DUF1279 domain-containing protein (Stentor coeruleus): minibinder design notes

The target is the DUF1279 domain-containing protein from Stentor coeruleus.
Target sequence: MASLFENWKKHLEEIGIDKNQIIKGTFVFTGIASLYVTSLWGLCYVLSPTRYLVNTIKWNYLTKAYENGMMKAKEAKFLQKMPEQYRGRLTLSFGEMLALKVVLAPVGLPFKVWLTVKIMQVTNQR
Starting binder sequence: PVAAGLRAVLEENAGSKESLKIVAIALYGAMPEVKEEGPDPPVREIMKEVEEVLKEVVEAIKNN

Folding the sequences together gives this model.
Amino acid sequence: MASLFENWKKHLEEIGIDKNQIIKGTFVFTGIASLYVTSLWGLCYVLSPTRYLVNTIKWNYLTKAYENGMMKAKEAKFLQKMPEQYRGRLTLSFGEMLALKVVLAPVGLPFKVWLTVKIMQVTNQR
Amino acid sequence: PVAAGLRAVLEENAGSKESLKIVAIALYGAMPEVKEEGPDPPVREIMKEVEEVLKEVVEAIKNN
Repeated sequence: MASLFENWKKHLEEIGIDKNQIIKGTFVFTGIASLYVTSLWGLCYVLSPTRYLVNTIKWNYLTKAYENGMMKAKEAKFLQKMPEQYRGRLTLSFGEMLALKVVLAPVGLPFKVWLTVKIMQVTNQR
Repeated sequence: PVAAGLRAVLEENAGSKESLKIVAIALYGAMPEVKEEGPDPPVREIMKEVEEVLKEVVEAIKNN
């Protein structure tokens, strides 16, 4: 697990990429990803979209993504600290967000990478 | 698939060695998030696609 990331980091350093740039890029991507999931979580909280899609369209891929997302949401300790009044909806919407993130990865991941590249390019020009 | 979108980012920035290095950095930064999504088959395929594109970027850097 950790050896994969260390091998790639070493590889990038060998081709002349500065360690500080690697750290900056990881930080920039993490920030973008956090905003992405927060936005998606808010949208799922309002709309509850994957529950309707799973019930209407019986795709194994969508159903499995929904089940896995709900499992992870139920295990999240920060959600367990929420007021009981809102805990059910927050947990449901978080699981929906995780499922939708996987389903939307073919568009979402390239977008996050693209935005990281643009931010790095702009901030490196100075 | 994910790889097609990532290759589009690669092609947009293929004009300079420094832009290619930035693409490589962004792909490396994305790898921990993909890994944290879980062991499900769709997530594992996404990780393979990210690694494939990262290898392509590294090769482009070496050839440029």
Every structure and outcome here is computed, not measured: a change in binding means that a model rates the variant's interface differently.

The first candidate carries L6F + I22F + G29S + K35D, and the combined change is predicted to help binding. Position 6 is on binder helix 1; the other three are on helix 2. L6 sits against the target's P110 and V113, and F6 adds L109. F22 gives up V117 but reaches N124, while keeping M120 and Q121. G29 has only slight contact with T26 and F29; S29 hydrogen-bonds to T26 and lies on F29. D35 keeps K35's contacts with M1 and F5. The new serine hydroxyl probably contributes, but the four mutations are not separated. This candidate becomes the current lead.

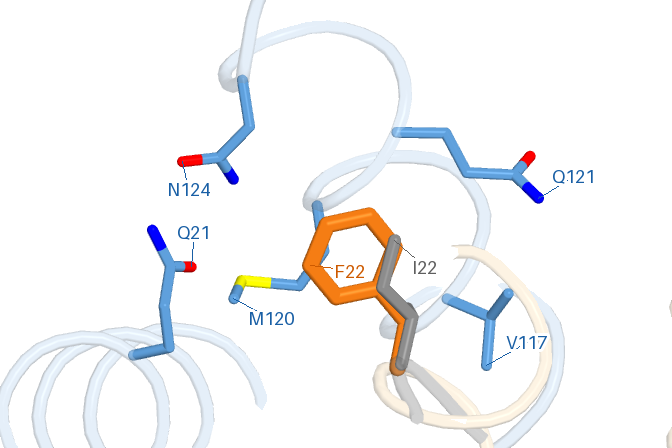
Close-up of I22F, with the old side chain gray, the new one orange and the target's Q21, V117, M120, Q121 and N124 blue. In every panel, a dashed line is a polar contact in that particular model; only those that persist from model to model count as bonds in the text.

Next comes K21L + L54F, computed against the current lead: the predicted outcome is negative for binding. K21, on helix 2, rests on the target's I17, and L21 adds I15. On helix 3, L54 sits against W8, and F54 extends to H11 and L12. Both sites gain contact, yet binder Y28 loses its hydrogen bond to the backbone of F5. That loss may outweigh the added greasy surface. The lead is unchanged.

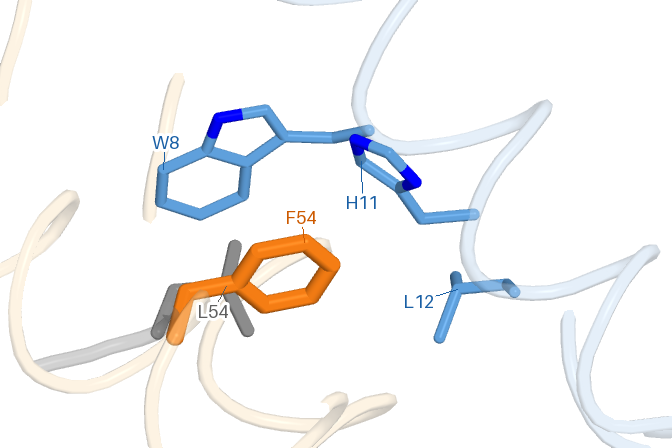
Close-up of L54F beside the target's W8, H11 and L12.

The next candidate is L27F + E36D + E37Q + L54I, and its predicted affinity is flagged as down. F27 still touches the target's V113, and I54 still touches W8. The clearer changes are at the end of helix 2. E36 loses the hydrogen bond its own backbone makes to K72, and E37 loses its salt bridge with K101. Glutamine is neutral, so it cannot replace that charge pairing, a likely part of the drop. The lead stays in place.

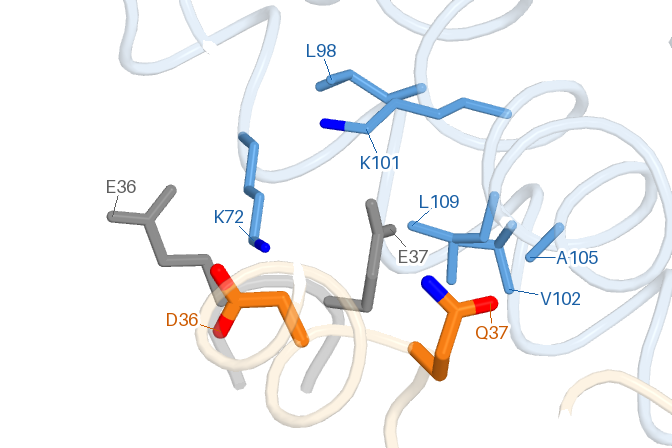
Close-up of E37Q and E36D near the target's K72, L98, K101, V102, A105 and L109.

K21E + Y28N + E51R + L54F follows, and seemingly its predicted affinity is lower than the lead's. In the lead, Y28 lies mid-helix 2 among the target's F5, W8, K9, L12 and I22, and hydrogen-bonds to the backbone of F5. N28 keeps only L12. R51, on helix 3, loses E51's hydrogen bond to W8, while E21 still touches I17 and F54 again gains H11 and L12. Losing the large aromatic ring at 28 probably costs most contact, though four mutations came together. The lead is kept.

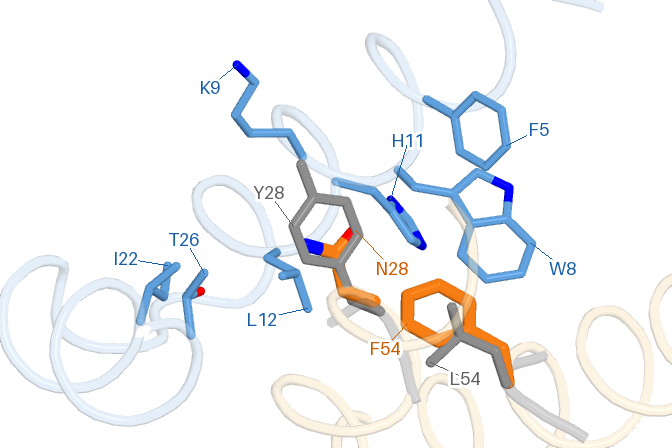
Close-up of Y28N and L54F with the target's F5, W8, K9, H11, L12, I22 and T26.

The S19N change is predicted to be roughly neutral for binding. Position 19 is near the start of helix 2, where serine hydrogen-bonds to the target's Q121. Asparagine keeps that bond and also rests against Q121. Both side chains are small and polar, which may be why the swap matters little. The lead stays as it was.

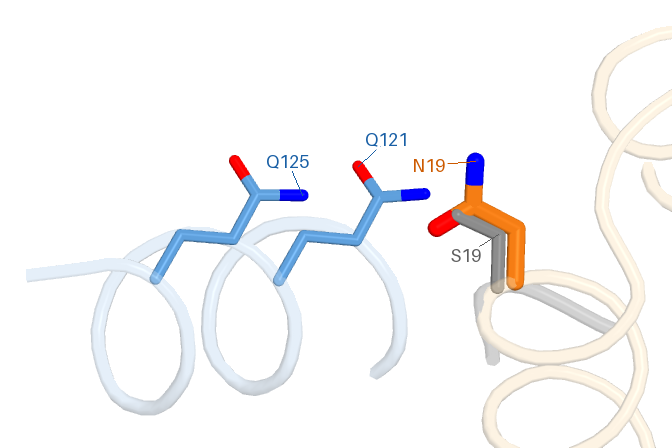
Close-up of S19N facing the target's Q121 and Q125.

Then A26V + L27I + E36L + L54Y is computed against the current lead, with a strongly negative predicted outcome for binding. V26 adds V117 to the target's V113 and T116, but I27 nearly loses V113. L36 no longer makes the backbone hydrogen bond to K72. Y54 gains L12 and a hydrogen bond to the backbone of W8, while Y28 loses its own to F5. The gains at 26 and 54 evidently do not compensate, and the contacts do not show which mutation does the most harm. The lead is unchanged.

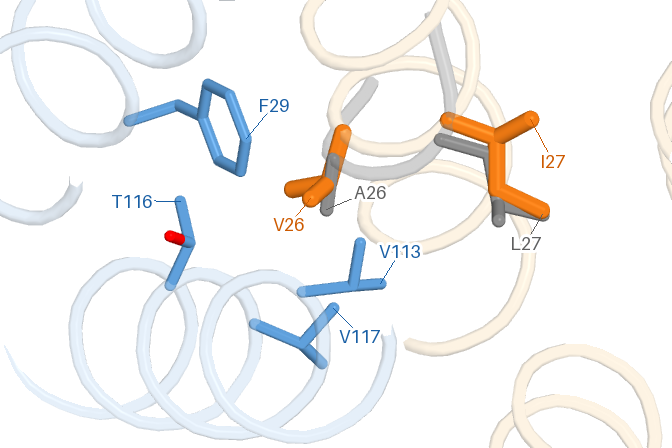
Close-up of A26V and L27I beside the target's F29, V113, T116 and V117.

V58A is a single mutation, and its predicted affinity is flagged as far down. V58 is on helix 3, against the target's I15. Alanine still touches I15 but offers less greasy surface, and Y28 loses its hydrogen bond to the backbone of F5. The smaller side chain probably leaves this edge of the interface underfilled. The lead remains.

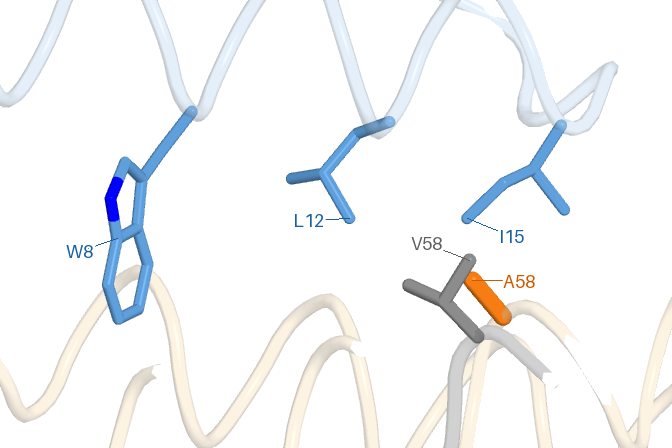
Close-up of V58A near the target's W8, L12 and I15.

F22H + I46M is next; seemingly, its predicted affinity is higher than the lead's. On helix 2, H22 still covers the target's M120 and Q121, and now hydrogen-bonds to N124, which F22 could only touch. On helix 3, I46 makes slight contact with A105 and L109, whereas M46 rests firmly on A105. Histidine's polarity plausibly suits a patch containing Q121 and N124, but the pair is not separated. This candidate is the new current lead.

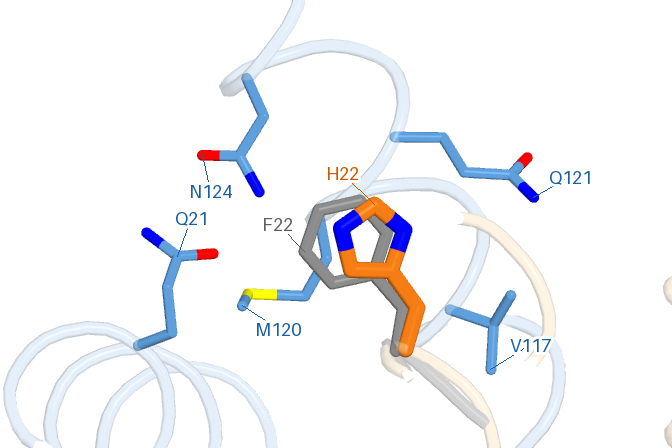
Close-up of F22H with the target's Q21, V117, M120, Q121 and N124.

The S29P + D40S change is predicted to hurt binding badly. S29 hydrogen-bonds to T26 and to the backbone of G25 and T26. P29 makes none of these bonds, though it still touches T26 and F29. D40 is in a loop with no lasting target contact before or after. Proline also fits poorly inside a helix, so position 29 is the likelier source of the loss. The lead is retained.

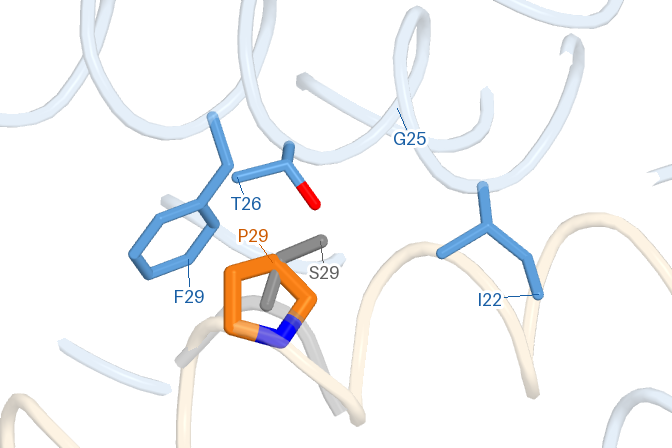
Close-up of S29P near the target's I22, G25, T26 and F29.

V23L + P32K, both on helix 2, is computed against the current lead, with a negative predicted outcome for binding. L23 still touches the target's V117, and K32 still touches F5. Nearby, M31 and E51 both lose L4, and S29 loses its hydrogen bond to the backbone of T26. The direct contacts barely change, so they do not explain the drop. The lead holds.

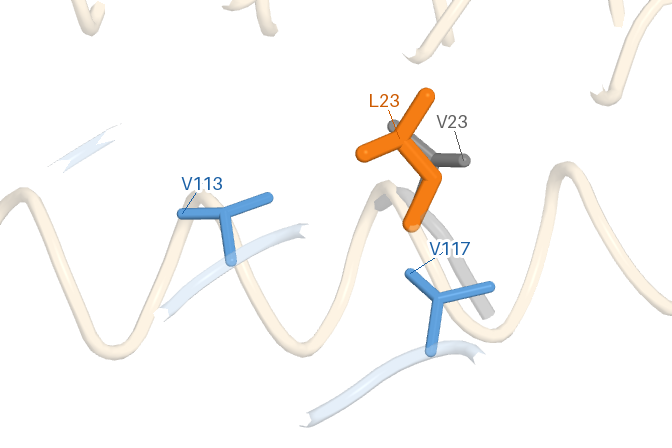
Close-up of V23L against the target's V113 and V117.

F6Q + K21E + V23T + E33D gets a predicted affinity flag of far down. Q6 loses the target's L109, T23 nearly loses V117, and E21 loses K21's hydrogen bond to the backbone of G16. D33 keeps F29 and the salt bridge with K112, and adds one with K101. That extra pairing does not rescue the design. Polar side chains at 6 and 23 probably suit these greasy surfaces poorly, though the shares are unknown. The lead stays.

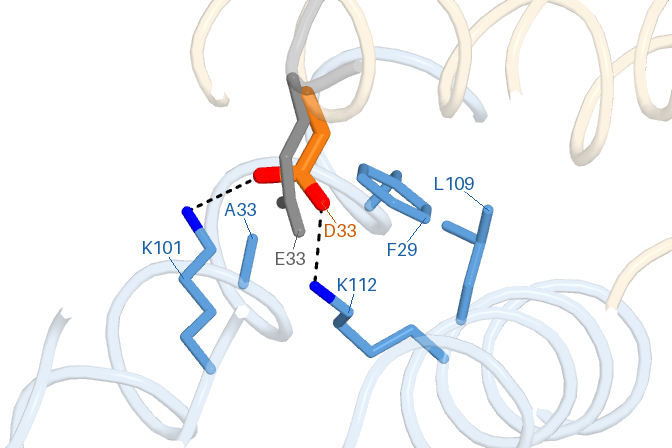
Close-up of E33D with the target's F29, A33, K101, L109 and K112.

With M47F alone, the predicted affinity is seemingly lower than the lead's. M47, on helix 3, rests on the target's M1; F47 adds L4 and F5. In exchange, binder M31 and E51 both lose L4. The bulkier ring may be crowding its neighbors, so local contact rises without an overall benefit. The lead is unchanged.

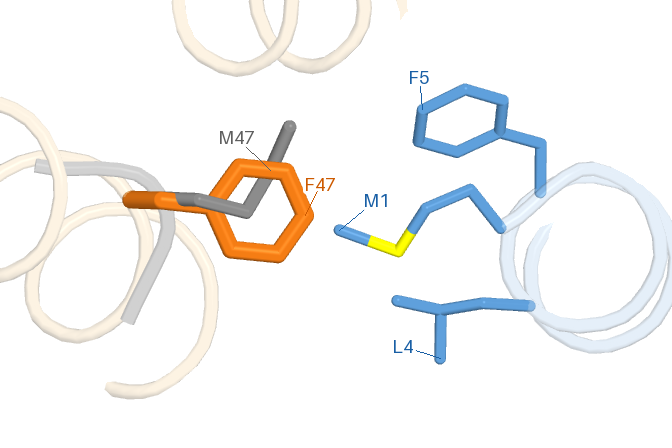
Close-up of M47F beside the target's M1, L4 and F5.

The G5F change is predicted to hurt binding severely. G5, on helix 1, only grazes the target's P110, while F5 sits fully against it. Meanwhile S19 loses its hydrogen bond to Q121, and S29 loses one to T26. A large ring in place of glycine probably needs space this close-fitting site lacks. The lead is kept.

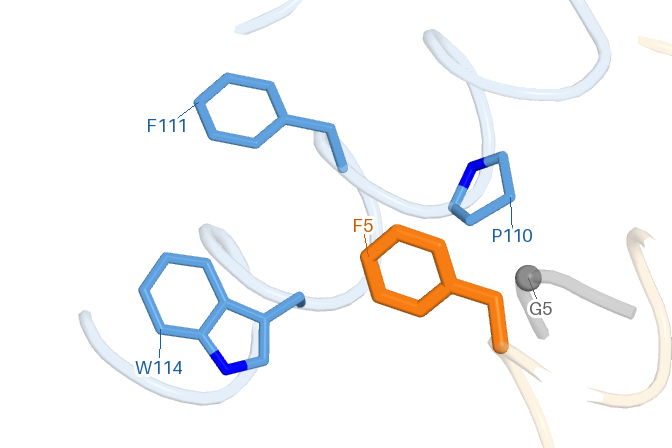
Close-up of G5F near the target's P110, F111 and W114.

P1G, at the binder's first residue, is computed against the current lead; the predicted outcome is positive for binding. Both proline and glycine make only slight contact with the target's P106, and V2 even loses its contact there. The contacts do not explain the gain. P1G is carried forward in the new current lead.

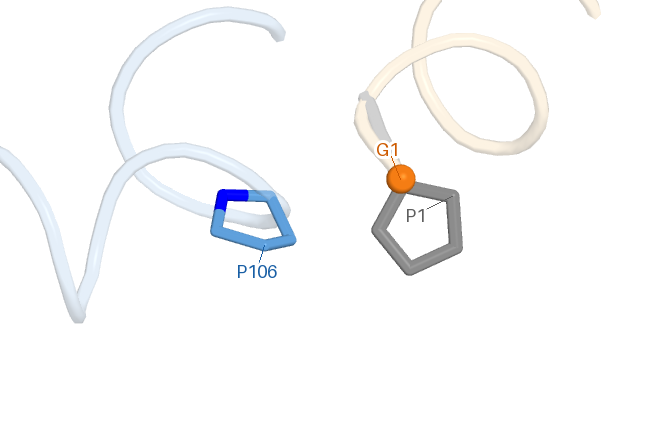
Close-up of P1G beside the target's P106.

V9F + P32T + D35N + E51D follows, its predicted affinity flagged as far down. On helix 1, F9 adds the target's P110 and V113 to V9's contact with W114, but E12 loses its hydrogen bond to W114. T32 nearly loses F5, N35 keeps M1 and F5, and D51 keeps the hydrogen bond to W8 but not the contact with L4. The larger ring at 9 may disturb E12, though the mutations cannot be separated. The lead remains.

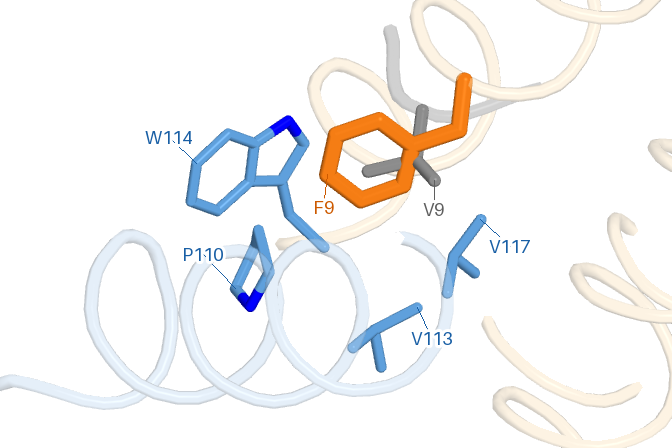
Close-up of V9F with the target's P110, V113, W114 and V117.

For S19Q + K21Q + H22V + L54M, the predicted affinity is seemingly about the same as the lead's. Q19 loses the hydrogen bond to the target's Q121, Q21 loses the one to the backbone of G16, and V22 loses the one to N124. M54 gains L12, and M47 gains M1 and L4. New greasy contacts may offset the lost polar ones. The lead is not replaced.

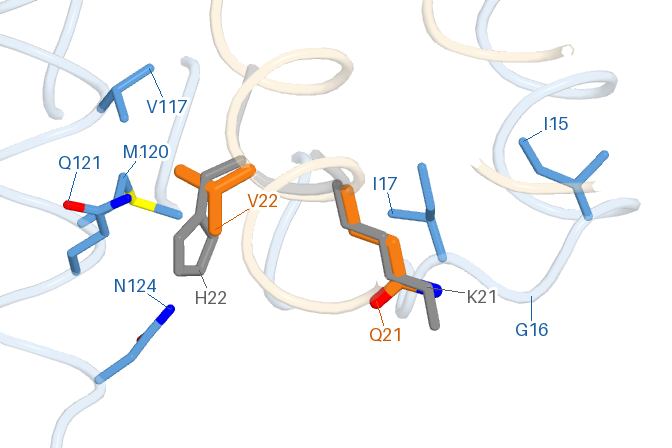
Close-up of H22V and K21Q near the target's I15, G16, I17, V117, M120, Q121 and N124.

The overall best is therefore the P1G candidate, which also carries L6F, I22H, G29S, K35D and I46M relative to the start. It is predicted to be far better than the starting design.
Final binder sequence: GVAAGFRAVLEENAGSKESLKHVAIALYSAMPEVDEEGPDPPVREMMKEVEEVLKEVVEAIKNN

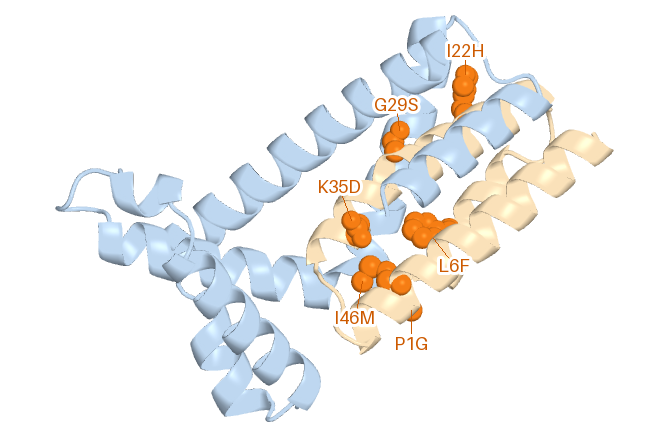
The whole final complex, target pale blue and binder pale orange, with side chains that differ from the start as orange spheres.

What this target wants, as far as the predictions go, is a mostly greasy helical face with polar groups at particular points. Helix 2 carries much of the interface. Y28 belongs among F5, W8, K9, L12 and I22, and its hydrogen bond to F5 is missing in many of the weaker candidates. Position 29 favors a small hydrogen-bonding serine near T26; proline is best avoided. Position 22 tolerates different side chains, with histidine in the lead and valine in a neutral combination. Position 19 accepts serine or asparagine. E33 and E37 offer negative charge to K112 and K101, though only combined mutations test them.

On helix 1, the predictions favor greasy side chains at 6 and 9, facing L109, P110, V113 and W114, but a phenylalanine at 9 appears only in a poor combination. G5 should stay small. On helix 3, V58 should keep its bulk against I15, and M47 is preferred to phenylalanine. At 54, leucine is the safe choice against W8: phenylalanine, isoleucine and tyrosine appear only in weaker combinations, methionine in a neutral one. The broader caution is that filling more space locally often fails to help when it costs contacts elsewhere.